# Side-chain swaps in a minibinder for a MazG domain protein

The target is a MazG nucleotide pyrophosphohydrolase domain-containing protein from Alteromonadaceae.

Target sequence: MTSTKVDGLDFKESVGNAKSQLSAAQQIQLDAKALGFDWPDVQPVFAKVLEELDEVKEAVAHQTKAQVIEELGDLLFAVVNLARHLDVPAEHALQLANQKFNQRFGAVKAIAEQRNINMKLADIDTLERIWLEVKSKK

Starting binder: SNNMSEEEARRELERLKKIIEALLEELARTKDYERRREIKRKIIRYYSEFWRIVKDYGVGAEEGNALFKLYRAGFA

This is the structural model for those sequences.
């Protein structure tokens, strides 16, 4: 897959692929649970997510790109496991977050256009104010 | 799994708490990447056992939540 089309985000192929992988990970974990391999409670799952995040930070600081990729994968897997322990389809939760971002970002673009602001050239404080305006109304 | 009295369970939770706290202190003074990974893995293992006992015996959730806050602070 390439980052095709215009400058910035190319979500369509990535979203489809990520959607498939989140569901696959959750099924892998369900299969493991069926054999008795699971956490006894959600609380250690929260702790595991924090551990994996810290390992990503340490890999960025001290390790190879390959190690960063590995630790990021472990973090994603742990987050899926948290969703599973909360009885939430990880795919659905992410879909809702994507929809929310697309709606808000679409509104940010419309406001920038209305105010004749070139988003590529605007400073971060300007864009953040517009973002906060959109968030407070929606 | 319910082979312990509540008093024995609370004693075991106190033992696990002390182990976790000692590991958090060791982590704070450890710089080696591989040793830090080993310490973090141990913390998670003991914390998981802590919560197994909390779940099985219905005691110690408050202490478990406090340990999580301490653990989280170690990554700040």
């Amino acid at each position: 897959m390439t980052s095709t089309k215009v400058d910035g985000l190319d979500f369509k192929e990535s979203v489809g692929n990520a959607k498939s992988q989140l569901s696959a990970a959750q099924q892998i974990q369900l299969d493991a649970k069926a054999l008795g391999f699971d956490w006894p409670d959600v609380q250690p799952v929260f702790a595991k997510v924090l551990e994996e995040l810290d390992e990503v930070k340490e890999a960025v600081a001290h390790q190879t790109k390959a190690q960063v990729i590995e630790e990021l994968g472990d973090l994603l897997f742990a987050v899926v496991n948290l969703a599973r322990h909360l009885d939430v389809p990880a795919e659905h939760a992410l879909q809702l977050a994507n929809q929310k971002f697309n709606q808000r970002f679409g509104a940010v673009k419309a406001i920038a256009e209305q105010r004749n602001i070139n988003m590529k050239l605007a400073d971060i404080d300007t864009l953040e104010r517009i973002w906060l305006e959109v968030k407070s109304k929606k | 799994s319910n082979n312990m009295s509540e008093e024995e369970a609370r004693r075991e939770l106190e033992r696990l708490k002390k182990i976790i706290e000692a590991l958090l202190e060791e982590l704070a003074r450890t710089k080696d990447y591989e040793r830090r990974r080993e310490i973090k893995r141990k913390i998670i293992r003991y914390y998981s056992e802590f919560w197994r006992i909390v779940k099985d015996y219905g005691v110690g959730a408050e202490e478990g939540n406090a340990l999580f806050k301490l653990y989280r602070a170690g990554f700040a």

All structures and binding outcomes here are computed predictions, not measurements.

## Ser48Lys

The first template, meaning the best design so far, is the starting binder. Its Ser48, on helix 2, rests against target Trp39 and Pro44. Applied to the template, Ser48Lys is predicted to be about neutral for binding, so it is not adopted.

Lysine keeps Trp39 and exchanges Pro44 for Pro40, while binder Lys55 trades a hydrogen bond to the Pro40 backbone for a salt bridge with target Asp41. These changes may cancel out.

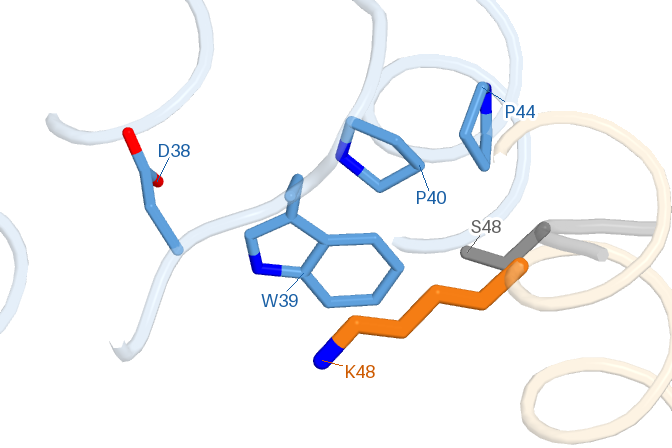
Ser48Lys, with the old side chain gray, the new one orange, and target Asp38, Trp39, Pro40 and Pro44 blue. In every panel, a dashed line is a polar contact in that particular model; a bond that most other predictions lack is treated as absent in the text.

## Ser48Asn and Arg52Leu

This variant changes Ser48 along with Arg52, which lies one turn further on, against target Pro40. Scored against the target, it shows a large predicted loss in affinity.

The model cannot place the binder reliably, so neither swap can be singled out.

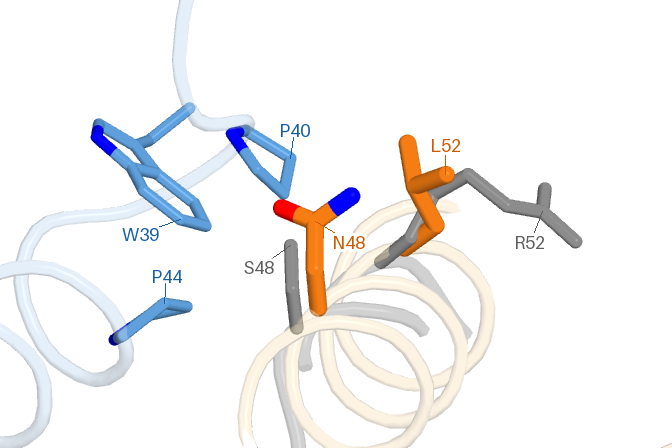
Ser48Asn and Arg52Leu beside target Trp39, Pro40 and Pro44.

## Lys40Arg

Binder Lys40, on helix 2, touches target Glu51 and forms salt bridges with Asp54 and Glu58. Compared with the template, Lys40Arg is computed to be negative for binding.

Arginine retains only the Asp54 bridge. The charge is unchanged, so lysine's compact tip probably fits better among these carboxylates than a broad guanidinium group.

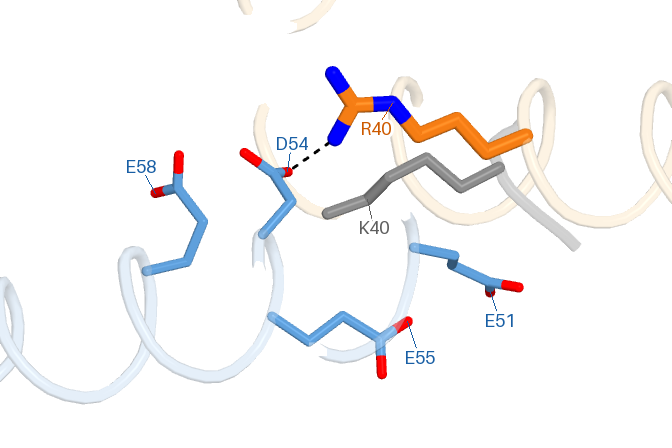
Lys40Arg among target Glu51, Asp54, Glu55 and Glu58.

## Arg37Glu and Arg52Ala

On helix 2, binder Arg37 pairs with target Glu55 and Glu71, while Arg52 touches Pro40. Applying both swaps is predicted to disfavor binding strongly.

No dependable pose emerges. Glutamate would face like charges and alanine would offer Pro40 little surface, so either could contribute.

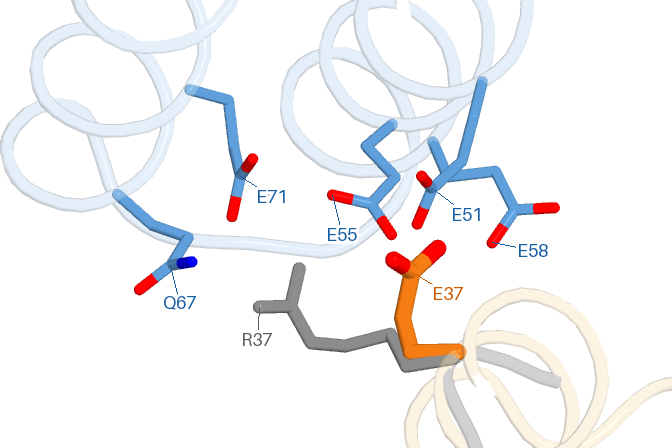
Arg37Glu, overlaid on the template's pose, near target Glu55, Glu58 and Glu71.

## Lys55His

Binder Lys55, late in helix 2, donates a hydrogen bond to the backbone of target Pro40. The Lys55His variant shows a predicted loss in affinity.

Its position on the target is uncertain. Histidine, shorter and mostly uncharged, may be unable to reach the same carbonyl.

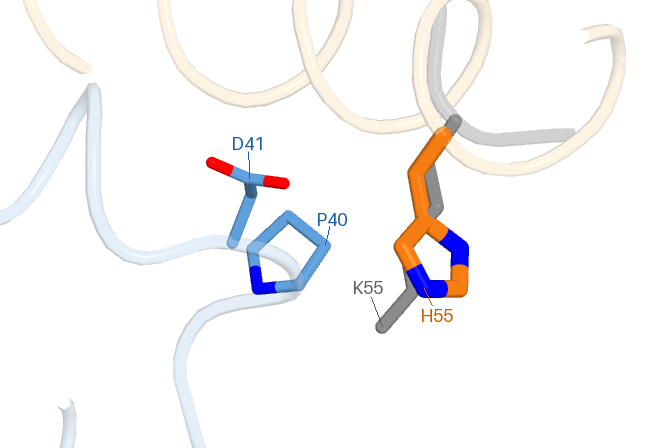
Lys55His near target Pro40 and Asp41.

## Tyr71Ile

Binder Tyr71, on helix 3, lies against target Ala47 and Leu50 and hydrogen bonds to the Ala47 backbone. The computed outcome of Tyr71Ile is positive for binding, and this variant becomes the template.

Isoleucine makes no lasting contact with the target, so the contacts do not explain the gain. A smaller side chain might let neighboring residues settle more easily.

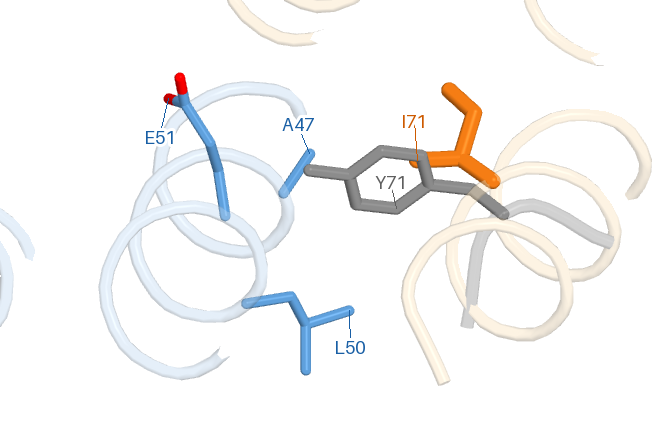
Tyr71Ile beside target Ala47, Leu50 and Glu51.

## Arg37Tyr and Lys40Tyr

Binder Arg37 and Lys40 both form salt bridges to the target's acidic patch. Replacing them with tyrosines is predicted to disfavor binding sharply.

The model finds no convincing arrangement. Neutral rings cannot complement the patch's negative charge, which plausibly accounts for the pair's effect.

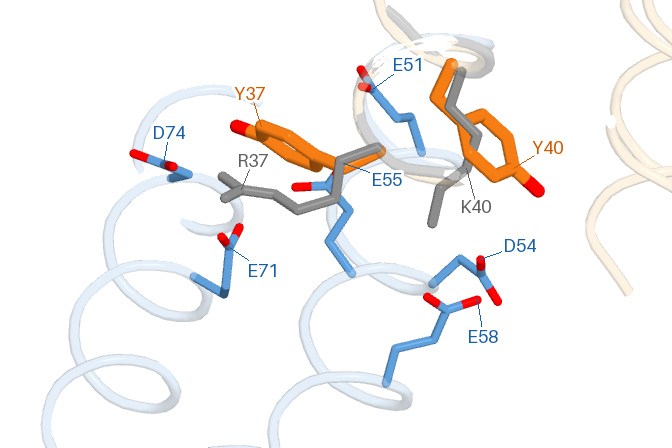
Arg37Tyr and Lys40Tyr, overlaid on the template's pose, facing target Asp54, Glu55, Glu58 and Glu71.

## Ser48Lys and Arg52Trp

Binder Ser48 touches target Trp39 and Pro44, and Arg52 touches Pro40. With both swaps, the variant shows a predicted gain in affinity and becomes the template.

Lys48 lies against Trp39 and Trp52 against Pro40. Binder Trp51 and Lys55 also gain packing with Pro40, and Tyr47 with target Gln43. Aromatic faces suit proline rings, and Ser48Lys alone was neutral earlier, which points toward tryptophan. However, Arg52Trp is never tested alone, and the two may cooperate.

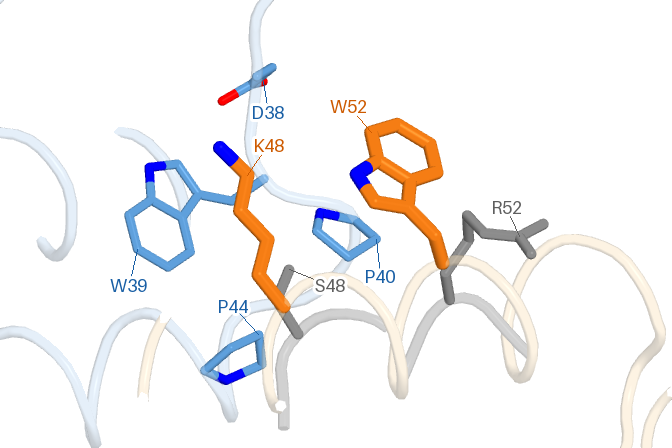
Ser48Lys and Arg52Trp beside target Asp38, Trp39, Pro40 and Pro44.

## Glu34Phe and Arg36Met

Early in helix 2, binder Glu34 only grazes target Gln67, whereas Arg36 forms a salt bridge with Glu58. The computed outcome of this pair is strongly negative for binding.

Neither new residue holds a stable contact, and binder Tyr33 loses its packing with target Ala59 and Gln67. The missing salt bridge is a likely cost, although phenylalanine may add its own.

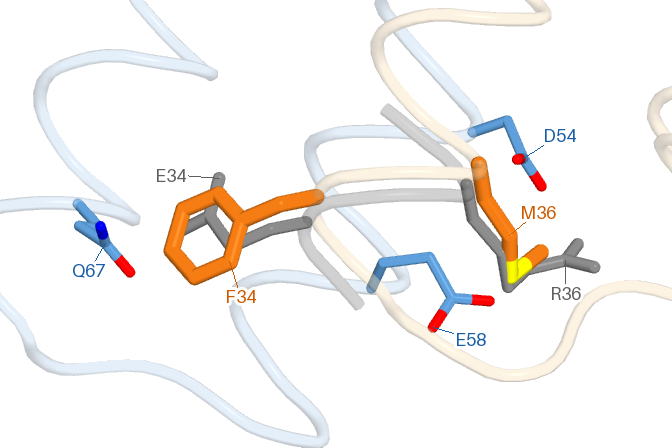
Glu34Phe and Arg36Met near target Asp54, Glu58 and Gln67.

## Tyr47Leu

Binder Tyr47, midway along helix 2, covers target Gln43, Pro44 and Ala47. Applied to the template, Tyr47Leu is predicted to disfavor binding.

Leucine reaches only Pro44. Binder Trp51 loses target Pro40 and Phe68 loses Gln43, although Arg37 and Phe75 gain packing elsewhere. The broad ring seems to span this helical surface better than a branched chain.

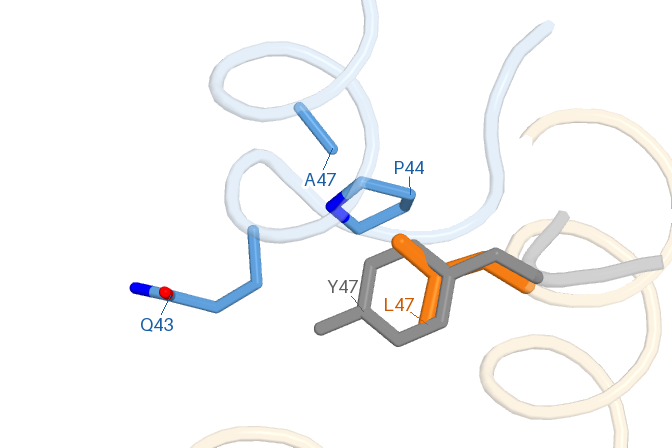
Tyr47Leu against target Gln43, Pro44 and Ala47.

## Arg41Met and Phe68Trp

Binder Arg41, on helix 2, brushes target Glu51, Glu55 and Glu71. Phe68, on helix 3, sits against target Gln43, Phe46, Ala47 and Leu50. The variant shows a large predicted loss in affinity.

It has no well-defined pose. Tryptophan may crowd the site, or removing a positive charge near the glutamates may matter.

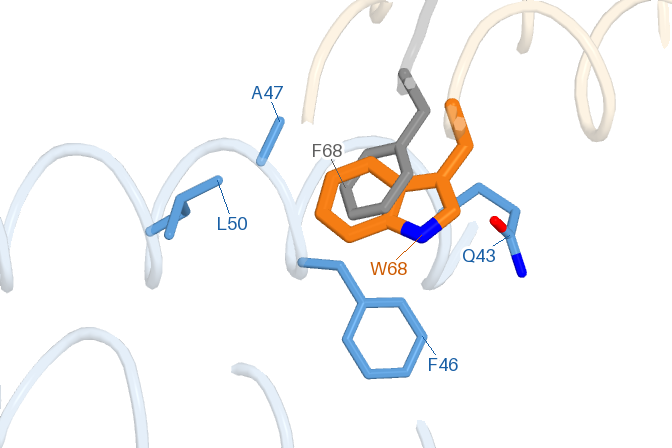
Phe68Trp beside target Gln43, Phe46, Ala47 and Leu50.

## Trp52Gly and Lys55Met

Binder Trp52 and Lys55 both rest on target Pro40. Relative to the template, swapping both is computed to be very negative for binding.

The binder cannot be placed with confidence. Glycine removes the ring and tends to weaken helices, while methionine removes a charge near target Asp41. Both are possible causes.

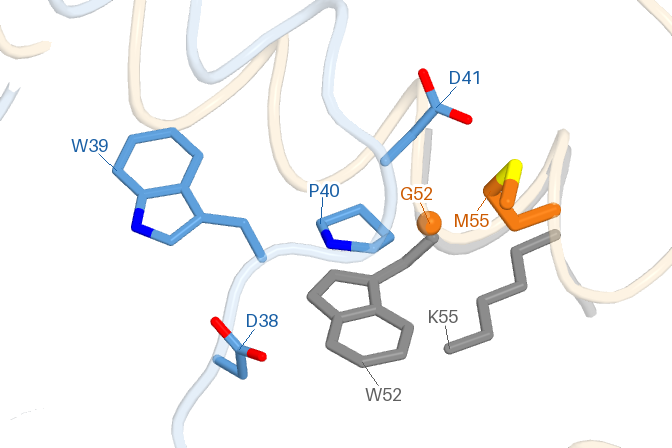
Trp52Gly and Lys55Met, overlaid on the template's pose, near target Trp39, Pro40 and Asp41.

## Tyr33Met and Tyr47Lys

Binder Tyr33, early in helix 2, touches target Glu58, Ala59 and His62 and hydrogen bonds to Gln67. Tyr47 covers target Gln43, Pro44 and Ala47. Together, the swaps are predicted to disfavor binding heavily.

No reliable complex results. Losing the ring at 47 may hurt, as it appeared to with leucine, but the share of Tyr33Met is unknown.

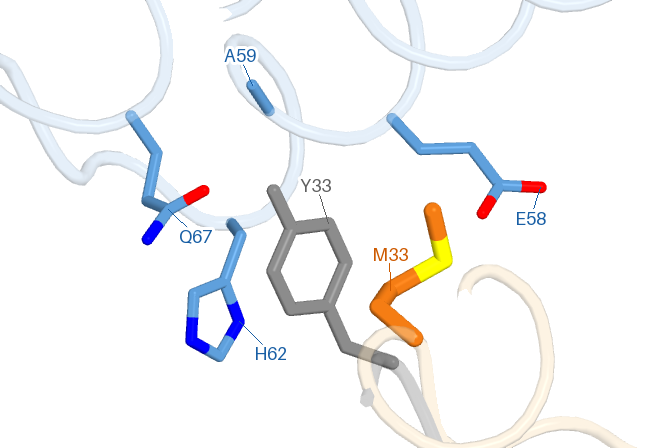
Tyr33Met, overlaid on the template's pose, near target Glu58, Ala59, His62 and Gln67.

## Ile44Thr and Phe75Tyr

Binder Ile44, on helix 2, contacts target Trp39, Ala47, Lys48 and Glu51. Phe75, on helix 3, contacts target Leu50 and Glu51. This variant shows a predicted gain in affinity and becomes the template.

Thr44 keeps target Trp39 and Lys48 and hydrogen bonds to Glu51, while Tyr75 keeps Leu50. Binder Lys40 adds a salt bridge with Glu55 and packing with Asp54, and Arg37 gains packing with Glu55, though Tyr33 loses packing with Gln67. Threonine's hydroxyl plausibly suits this partly polar site, but neither swap is tested separately.

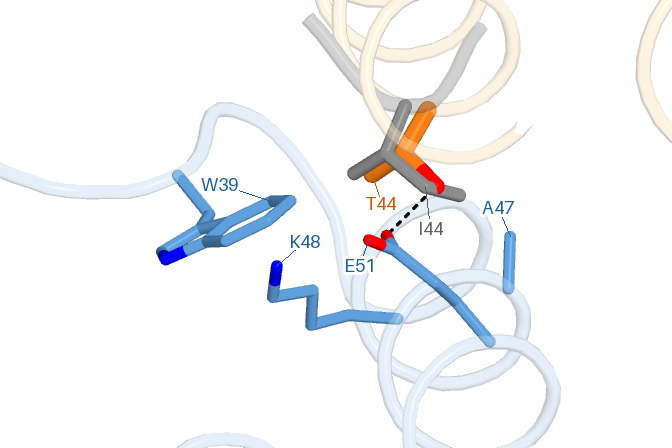
Ile44Thr among target Trp39, Ala47, Lys48 and Glu51.

## Tyr47Met and Lys48Phe

Binder Tyr47 spans target Gln43, Pro44 and Ala47, and binder Lys48 lies on Trp39 and Pro40. The computed outcome of these swaps is strongly negative for binding.

Met47 only skims Trp39, and Phe48 contacts Asp38 and Trp39. New hydrogen bonds form elsewhere, but binder Lys40 loses its salt bridge with Asp54. The binder may shift without the tyrosine ring, though phenylalanine could also displace it.

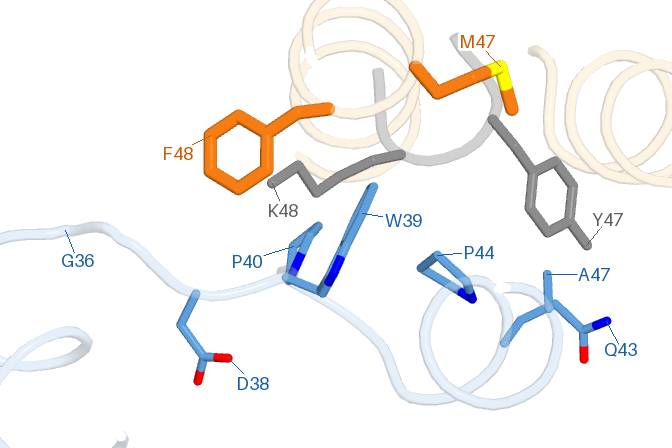
Tyr47Met and Lys48Phe near target Asp38, Trp39, Gln43, Pro44 and Ala47.

## Trp52Glu and Tyr75Arg

Binder Trp52 rests on target Pro40, and Tyr75 on Leu50. Applied to the template, the two swaps are predicted to disfavor binding greatly.

Glu52 still touches Pro40. Arg75 leaves Leu50 for Glu51 and Asp54 and hydrogen bonds to the target's Ala47 backbone, while binder Lys40 loses its Glu55 bridge. New polar contacts apparently cannot replace the two rings, and Glu52 may also be repelled by target Asp38 and Asp41.

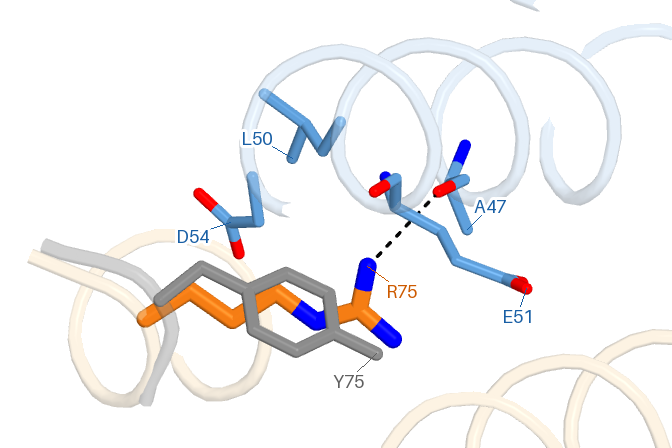
Tyr75Arg near target Ala47, Leu50, Glu51 and Asp54.

## What the target asks of a binder

The best design carries Ile44Thr, Ser48Lys, Arg52Trp, Tyr71Ile and Phe75Tyr. It is predicted to bind far better than the starting binder, with a confidently modelled interface.

Final binder: SNNMSEEEARRELERLKKIIEALLEELARTKDYERRREIKRKITRYYKEFWWIVKDYGVGAEEGNALFKLIRAGYA

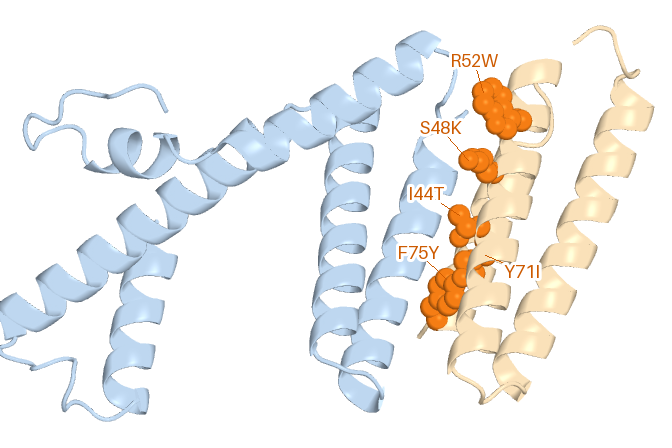
The final complex, with the target pale blue, the binder pale orange and the changed side chains as orange spheres.

The predictions favor positive charge opposite target Asp54, Glu55, Glu58 and Glu71, supplied by binder Arg36, Arg37 and Lys40, with lysine preferred to arginine at 40. Binder Tyr33 borders this patch, and Thr44 offers a hydroxyl to target Glu51.

Around the target's Trp39, Pro40 and Pro44, they favor broad rings at binder positions 47, 51 and 52, with lysines at 48 and 55. Opposite target Phe46, Ala47 and Leu50, the favored design uses Phe68, Tyr75 and the long chain of Arg72, while position 71 does better as isoleucine than as tyrosine.

The models argue against removing or reversing the charges facing the acidic patch, giving up the rings at 47 or 52, and placing histidine at 55. Much of this evidence comes from paired swaps, so the clearest single-position preferences are Lys40, Tyr47, Lys55 and Ile71.